Designing a minibinder for an archaeal ABM domain-containing protein

This site on an archaeal ABM domain-containing protein offers mostly strands and loops, rich in valine, proline and glycine. The chemical problem is to cover greasy patches while satisfying the polar backbone groups among them.

Target sequence: MNSVKDSLWLETVVCSARKGVDARLERMLEARQEMRRRTEGCVRAWVSRSMDGQPMFLLQAIYEDQESWHRSAKRVADELDSRDGGIETLLGGPPLVGIFSLDPSNLDLGKA

Starting binder, 63 residues: MKKANFSKGQIAFAAAVVKAYLENYSEEEAFKLLKDFLKDSPGLTDEMVKQLFDQALEYLAKQ

Predicted complex (target, then binder):
Amino acid sequence: MNSVKDSLWLETVVCSARKGVDARLERMLEARQEMRRRTEGCVRAWVSRSMDGQPMFLLQAIYEDQESWHRSAKRVADELDSRDGGIETLLGGPPLVGIFSLDPSNLDLGKA
Amino acid sequence: MKKANFSKGQIAFAAAVVKAYLENYSEEEAFKLLKDFLKDSPGLTDEMVKQLFDQALEYLAKQ
């Protein structure tokens, strides 16, 4: 049983661009992760592309708690999706989202 | 019924999760666990999860 302070929230998203829009999708995903990084309670956020050159992306973000995760999602919806229409029309299909616990010791946070 | 377009990476990710569940659970139970695991995926319907599950099983069978 972990205390709230002993577990971070790791959001993992696997998605892919439909044909011809991978560069645009990647830039939109990077903007979303930048917004997440600027939101209180988001420890880290990044985008990775598959090593095989396919238009498949892995989004990961680390949050202090569930409220921080939801706060970041709301901010992205309110400030980016409202302006650019969101990423859904650029995707080949629905994104897959999984949530994992993460021990803070794996991130070397606040070096002693 | 609409057919969902999952990338090879999405199928591989789902297959890894399904393989882990199948170590201790039946196929029926593993499907329910996958559905719960992916419950926060926007626009992912139960029918789409079933399609993904079937593709994950095909992926595992080819290993």

All structures and outcomes here are computed, and none has been checked by experiment. Each mutant is built on and compared with the current lead, initially the starting binder. Residues are the binder's unless marked as the target's.

What do S7L, Q10R, D40M and P42M do? Q10, in helix 1, hydrogen-bonds to the backbone of target V14 and P94. In the loops, S7 grazes target S16 and M56, D40 touches target W69, and P42 meets target P95.

Prediction: They are severely damaging, leaving no reliable pose. Arginine may be too long to reproduce glutamine's hydrogen bonds.

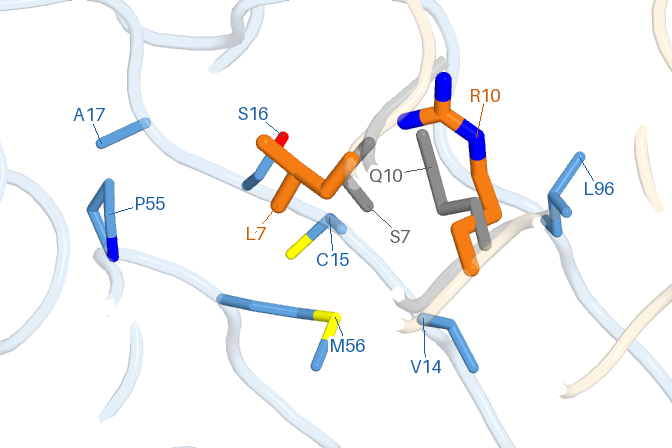
Q10R and S7L overlaid on the earlier pose near target V14, S16 and M56, with old side chains gray, new ones orange and target residues blue. Dashes in these pictures mark polar contacts in a single prediction; a bond that most other predictions lack is treated as absent in the text.

How do Q10I and L44Y fare? Q10 and the loop residue L44 both contact target P94 and L96.

Prediction: The pair is highly damaging, and placement becomes uncertain. Isoleucine's side chain cannot hydrogen-bond, and tyrosine may crowd the loop.

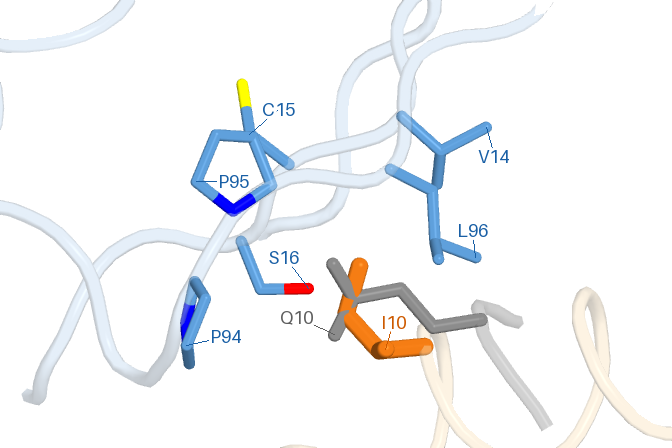
Q10I beside target V14, P94 and L96.

What about K8R, G9A, Y25H and D40N? In helix 1, K8 has no steady partner and G9 brushes target V14 and M56. Loop residue Y25 makes no lasting contact, while D40 touches target W69.

Prediction: This mutant is strongly advantageous and becomes the current lead. R8 forms a salt bridge with target D52 and joins A9 and S7 against target M56. N40 keeps target W69, H25 stays unengaged, and F13 replaces F6 against target L96. The charge pair and added packing probably help, though no substitution is isolated.

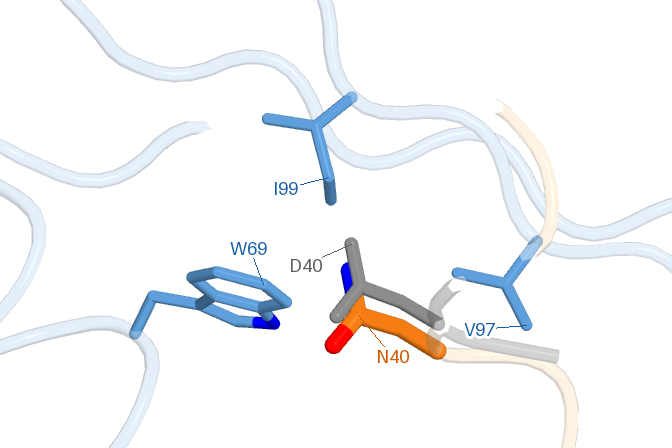
D40N near target W69, V97 and I99.

What follows from S7L, R8Y, Q10H and L38D? S7 touches target M56, R8 pairs with target D52, Q10 bonds to target backbone, and L38, in helix 2, rests on target L96.

Prediction: The damage is large, with no dependable pose. Losing the salt bridge and putting charge against leucine could both contribute.

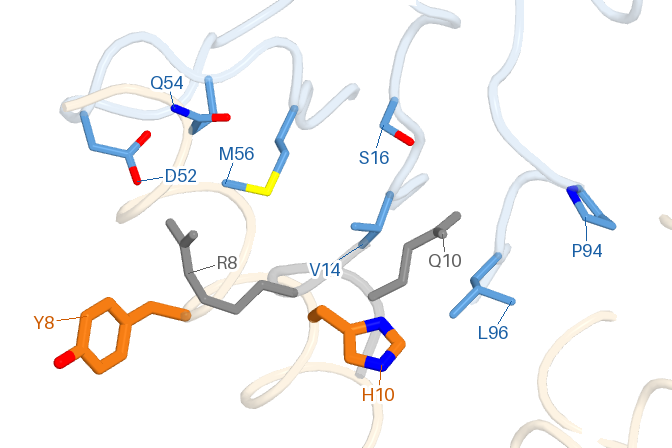
R8Y and Q10H overlaid on the earlier pose near target D52, M56 and V14.

How about F37K with P42L? F37, in helix 2, covers target G98 and F100, and P42 meets target P95.

Prediction: Both together are very damaging, and docking is unresolved. Glycine leaves a flat patch that probably suits a ring better than a charged chain.

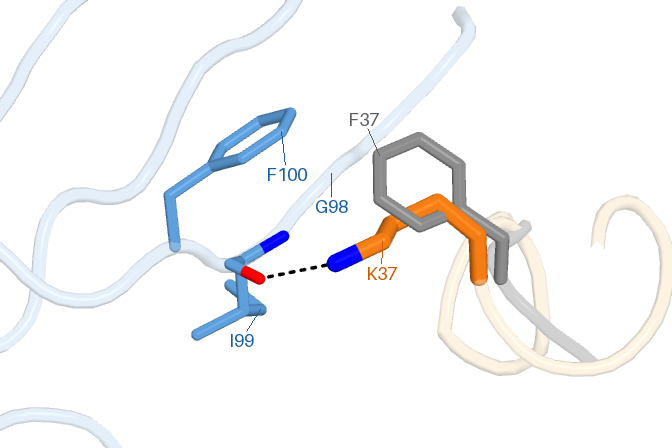
F37K beside target G98 and F100.

What happens with N5R, L38N, P42F and M48E? Loop residue N5 skims target G92 and G93. L38, P42 and M48 (helix 3) touch target L96, P95 and P94, respectively.

Prediction: No trustworthy pose emerges from this severely damaging set. Polar replacements at 38 and 48 plausibly suit their nonpolar partners poorly.

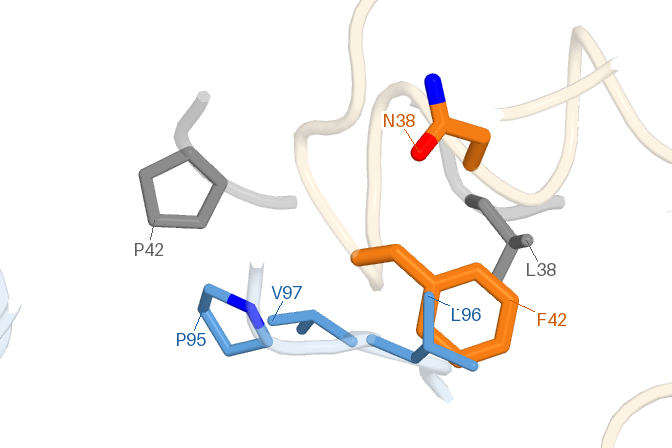
P42F and L38N overlaid on the earlier pose near target P95 and L96.

What do R8K, F37I, N40M and S41Y bring? R8 pairs with target D52, F37 covers target G98 and F100, and N40 touches target W69. Loop residue S41 hydrogen-bonds to the backbone of target V97.

Prediction: They are heavily damaging, leaving the binder's position unclear. Tyrosine may not fit serine's space, and isoleucine lacks a flat face.

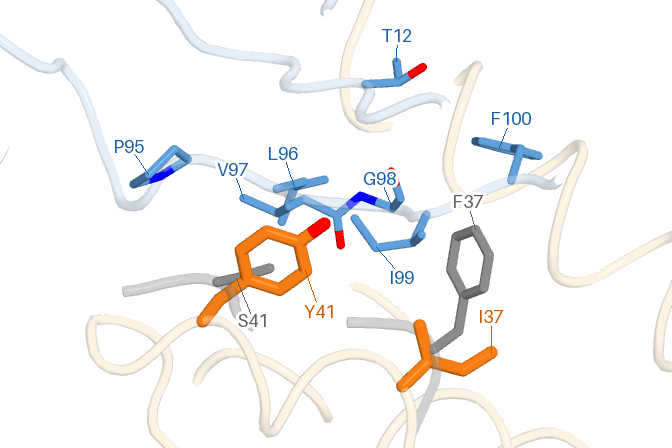
S41Y and F37I overlaid on the earlier pose near target V97, G98 and F100.

Where do F37N and S41A lead? The old residues lie along one target strand, F37 at G98 and F100, S41 at L96 and V97.

Prediction: This pair is very damaging and yields no credible pose. Removing the ring, the hydroxyl or both could be responsible.

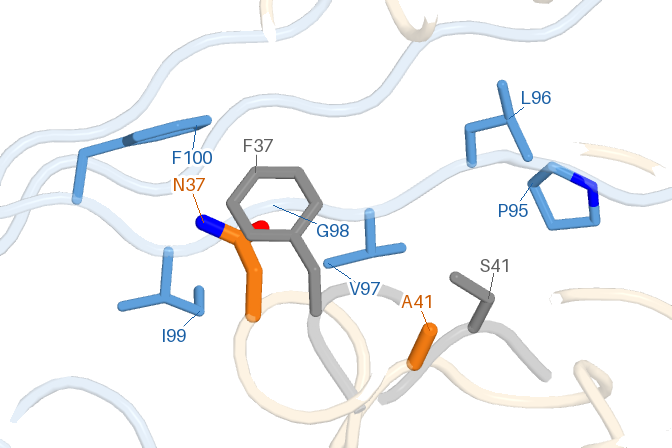
F37N and S41A beside target V97, G98 and F100.

How do S7F, F13Y, L38Q and S41K perform? F13, in helix 1, spans target T12, V14, L96 and F100. S7 touches target M56, L38 meets target L96, and S41 bonds to target V97.

Prediction: Severe damage results, with placement uncertain. Added polarity around target L96 is a possible cause.

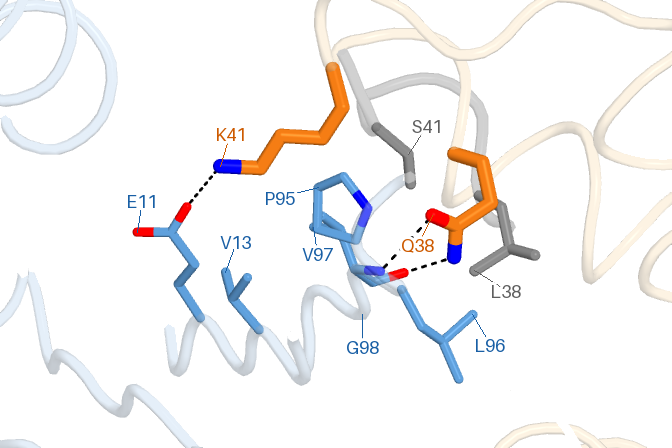
S41K and L38Q near target L96 and V97.

What comes of N5Y and V17I? N5 only skims target G92 and G93, and V17, in helix 1, has no steady partner.

Prediction: The pair is advantageous and carries forward as the current lead. Y5 lies against target P94, and I17 grazes target F100. F6 regains target L96, and S7 hydrogen-bonds to target S16. Rings pack well against proline, which may explain part of the gain.

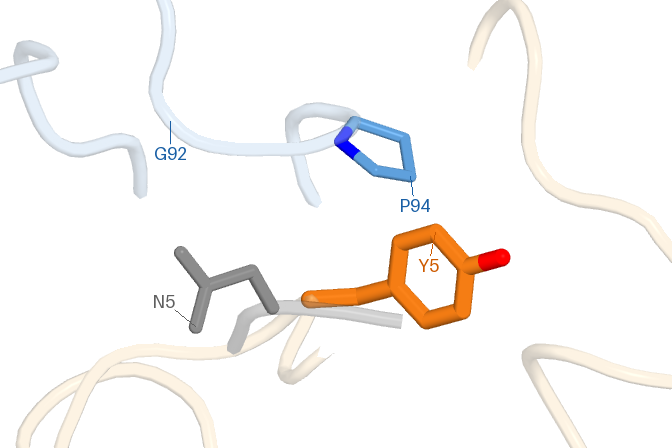
N5Y beside target G92 and P94.

What about A9V, F13H, L38K and S41N? A9 touches target M56, F13 and L38 share target L96, and S41 bonds to target V97.

Prediction: They prove highly damaging, with no settled pose. Histidine and lysine probably cover the greasy patch poorly.

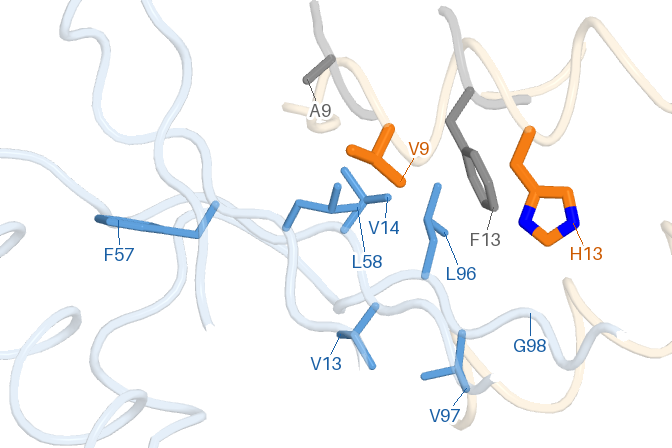
F13H and A9V overlaid on the earlier pose near target V14 and L96.

How do A4M and M48G turn out? Loop residue A4 brushes target G92, while M48 rests on target P94.

Prediction: An advantageous combination, this becomes the current lead. M4 now covers target P94, G48 has no steady contact, and Y5 shifts to target G92. S41 keeps its hydrogen bond to target V97 but loses packing there. One methionine seems to take over from the other.

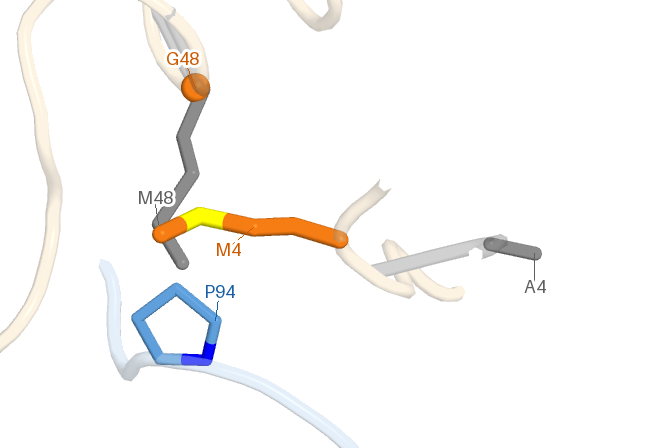
A4M and M48G near target P94, with the old binder overlaid on the new pose.

What do P42A and V49A do? P42 meets target P95, while V49, in helix 3, has no lasting target contact.

Prediction: They are severely damaging, and no reliable pose remains. Proline may shape the loop, or V49 may support the binder's fold.

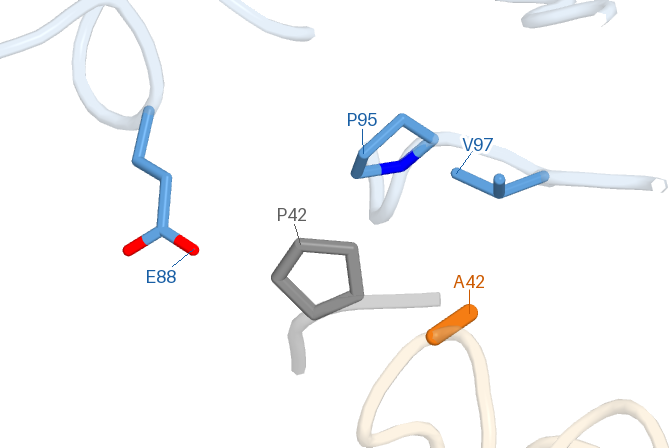
P42A overlaid on the earlier pose near target E88, P95 and V97.

What follows from M4D, Q10M, N40Y and G43M? M4 covers target P94, which loop residue G43 grazes. Q10 bonds to target backbone, and N40 touches target W69.

Prediction: The set is very damaging, leaving docking unresolved. Methionine cannot replace Q10's amide, and aspartate likely suits proline poorly.

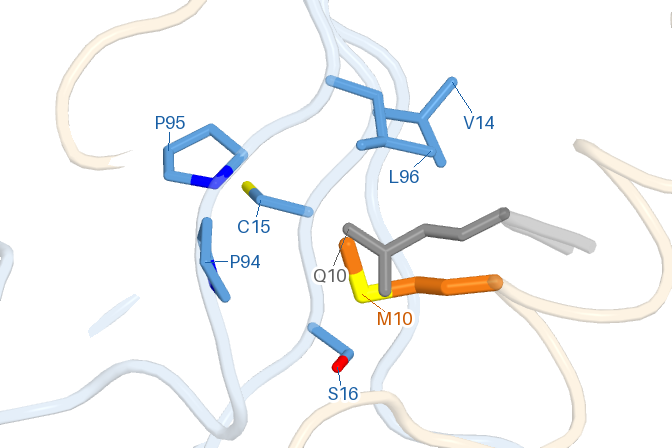
Q10M beside target V14, P94 and L96.

How do S7T, R8L, A9L and Q10F fare? S7 bonds to target S16, R8 pairs with target D52, A9 touches target M56, and Q10 bonds to target backbone.

Prediction: Heavy damage follows, without a dependable pose. Greasy bulk apparently cannot replace the polar contacts at 8 and 10.

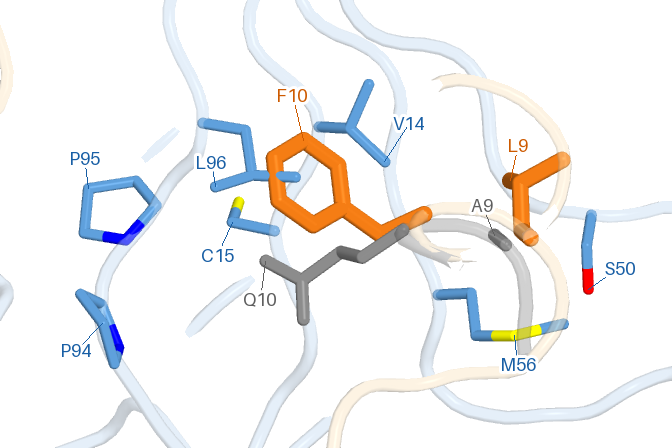
Q10F and A9L overlaid on the earlier pose near target V14, M56 and P94.

What about Y5F with F37L? Y5 lies against target G92, and F37 covers target G98 and F100.

Prediction: This mutant is strongly damaging. Both new residues keep those partners, although F13 loses target L96. Leucine may fit less well than a ring, but the contacts hardly explain so large a drop.

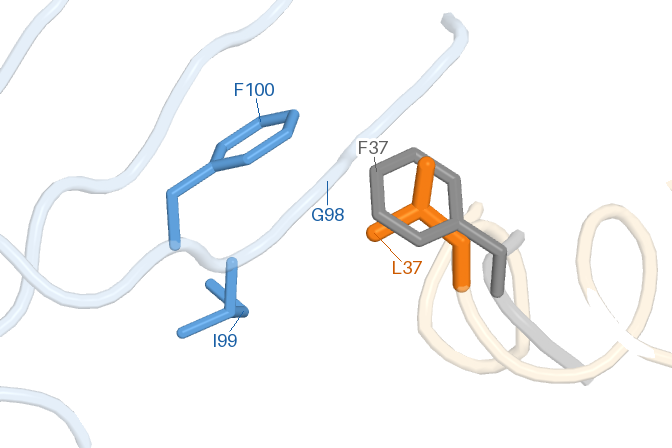
F37L beside target G98 and F100.

What happens with F37M and L44P? F37 covers target G98 and F100, and L44 touches target P94.

Prediction: They are highly damaging, with placement uncertain. The ring is again missing, and proline may distort the loop.

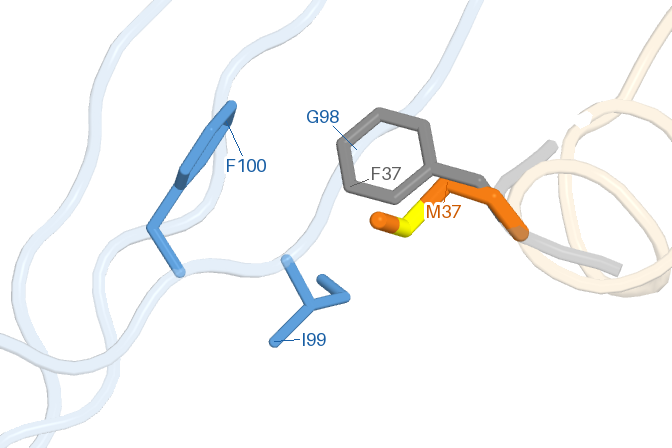
F37M overlaid on the earlier pose near target G98 and F100.

How do R8H and F13Y perform? R8 pairs with target D52, and F13 spans target T12, V14, L96 and F100.

Prediction: The pair is damaging. H8 loses the salt bridge and only grazes target M56, while Y13 retains just target V14. Histidine is shorter and mostly neutral, and tyrosine's hydroxyl may displace its ring.

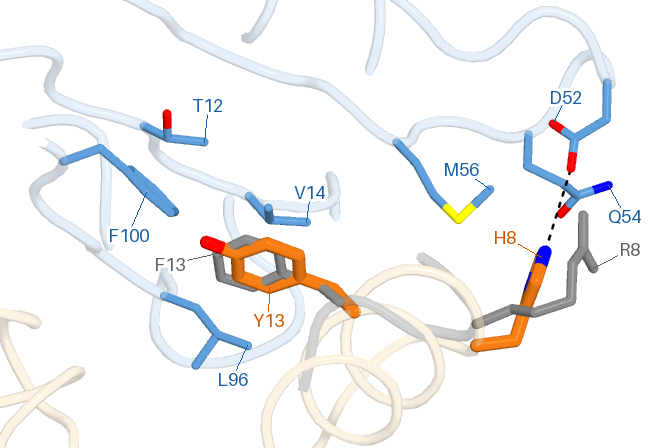
F13Y and R8H near target V14, D52, M56 and F100.

The best design overall carries A4M, N5Y, K8R, G9A, V17I, Y25H, D40N and M48G. Its interface is confidently modelled and predicted to be far better than the starting one.

Final binder: MKKMYFSRAQIAFAAAIVKAYLENHSEEEAFKLLKDFLKNSPGLTDEGVKQLFDQALEYLAKQ

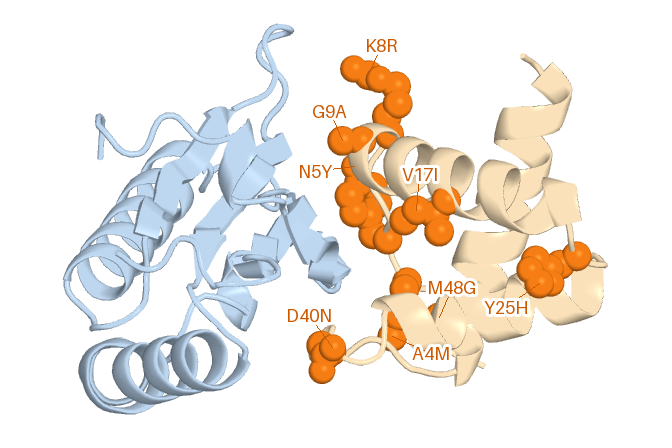
The final complex, with the target pale blue, the binder pale orange and side chains differing from the start as orange spheres.

For this target, the predictions favor a nonpolar core: phenylalanine at 13 over target V14, L96 and F100, phenylalanine at 37 over target G98 and F100, and L38 and L52 against target L96. P42 suits target P95, while M4, F6 and L44 cover target P94. Nearby, Y5 meets target G92, a small A9 meets target M56, and N40 meets target W69.

They also favor well-fitted polar groups: Q10 and S41 for target backbone, S7 for target S16, and R8 for target D52. They disfavor polar or charged replacements at 13 and 38, losing the ring at 37, and replacing Q10, S41 or P42. Because substitutions always came in groups, each preference remains an inference.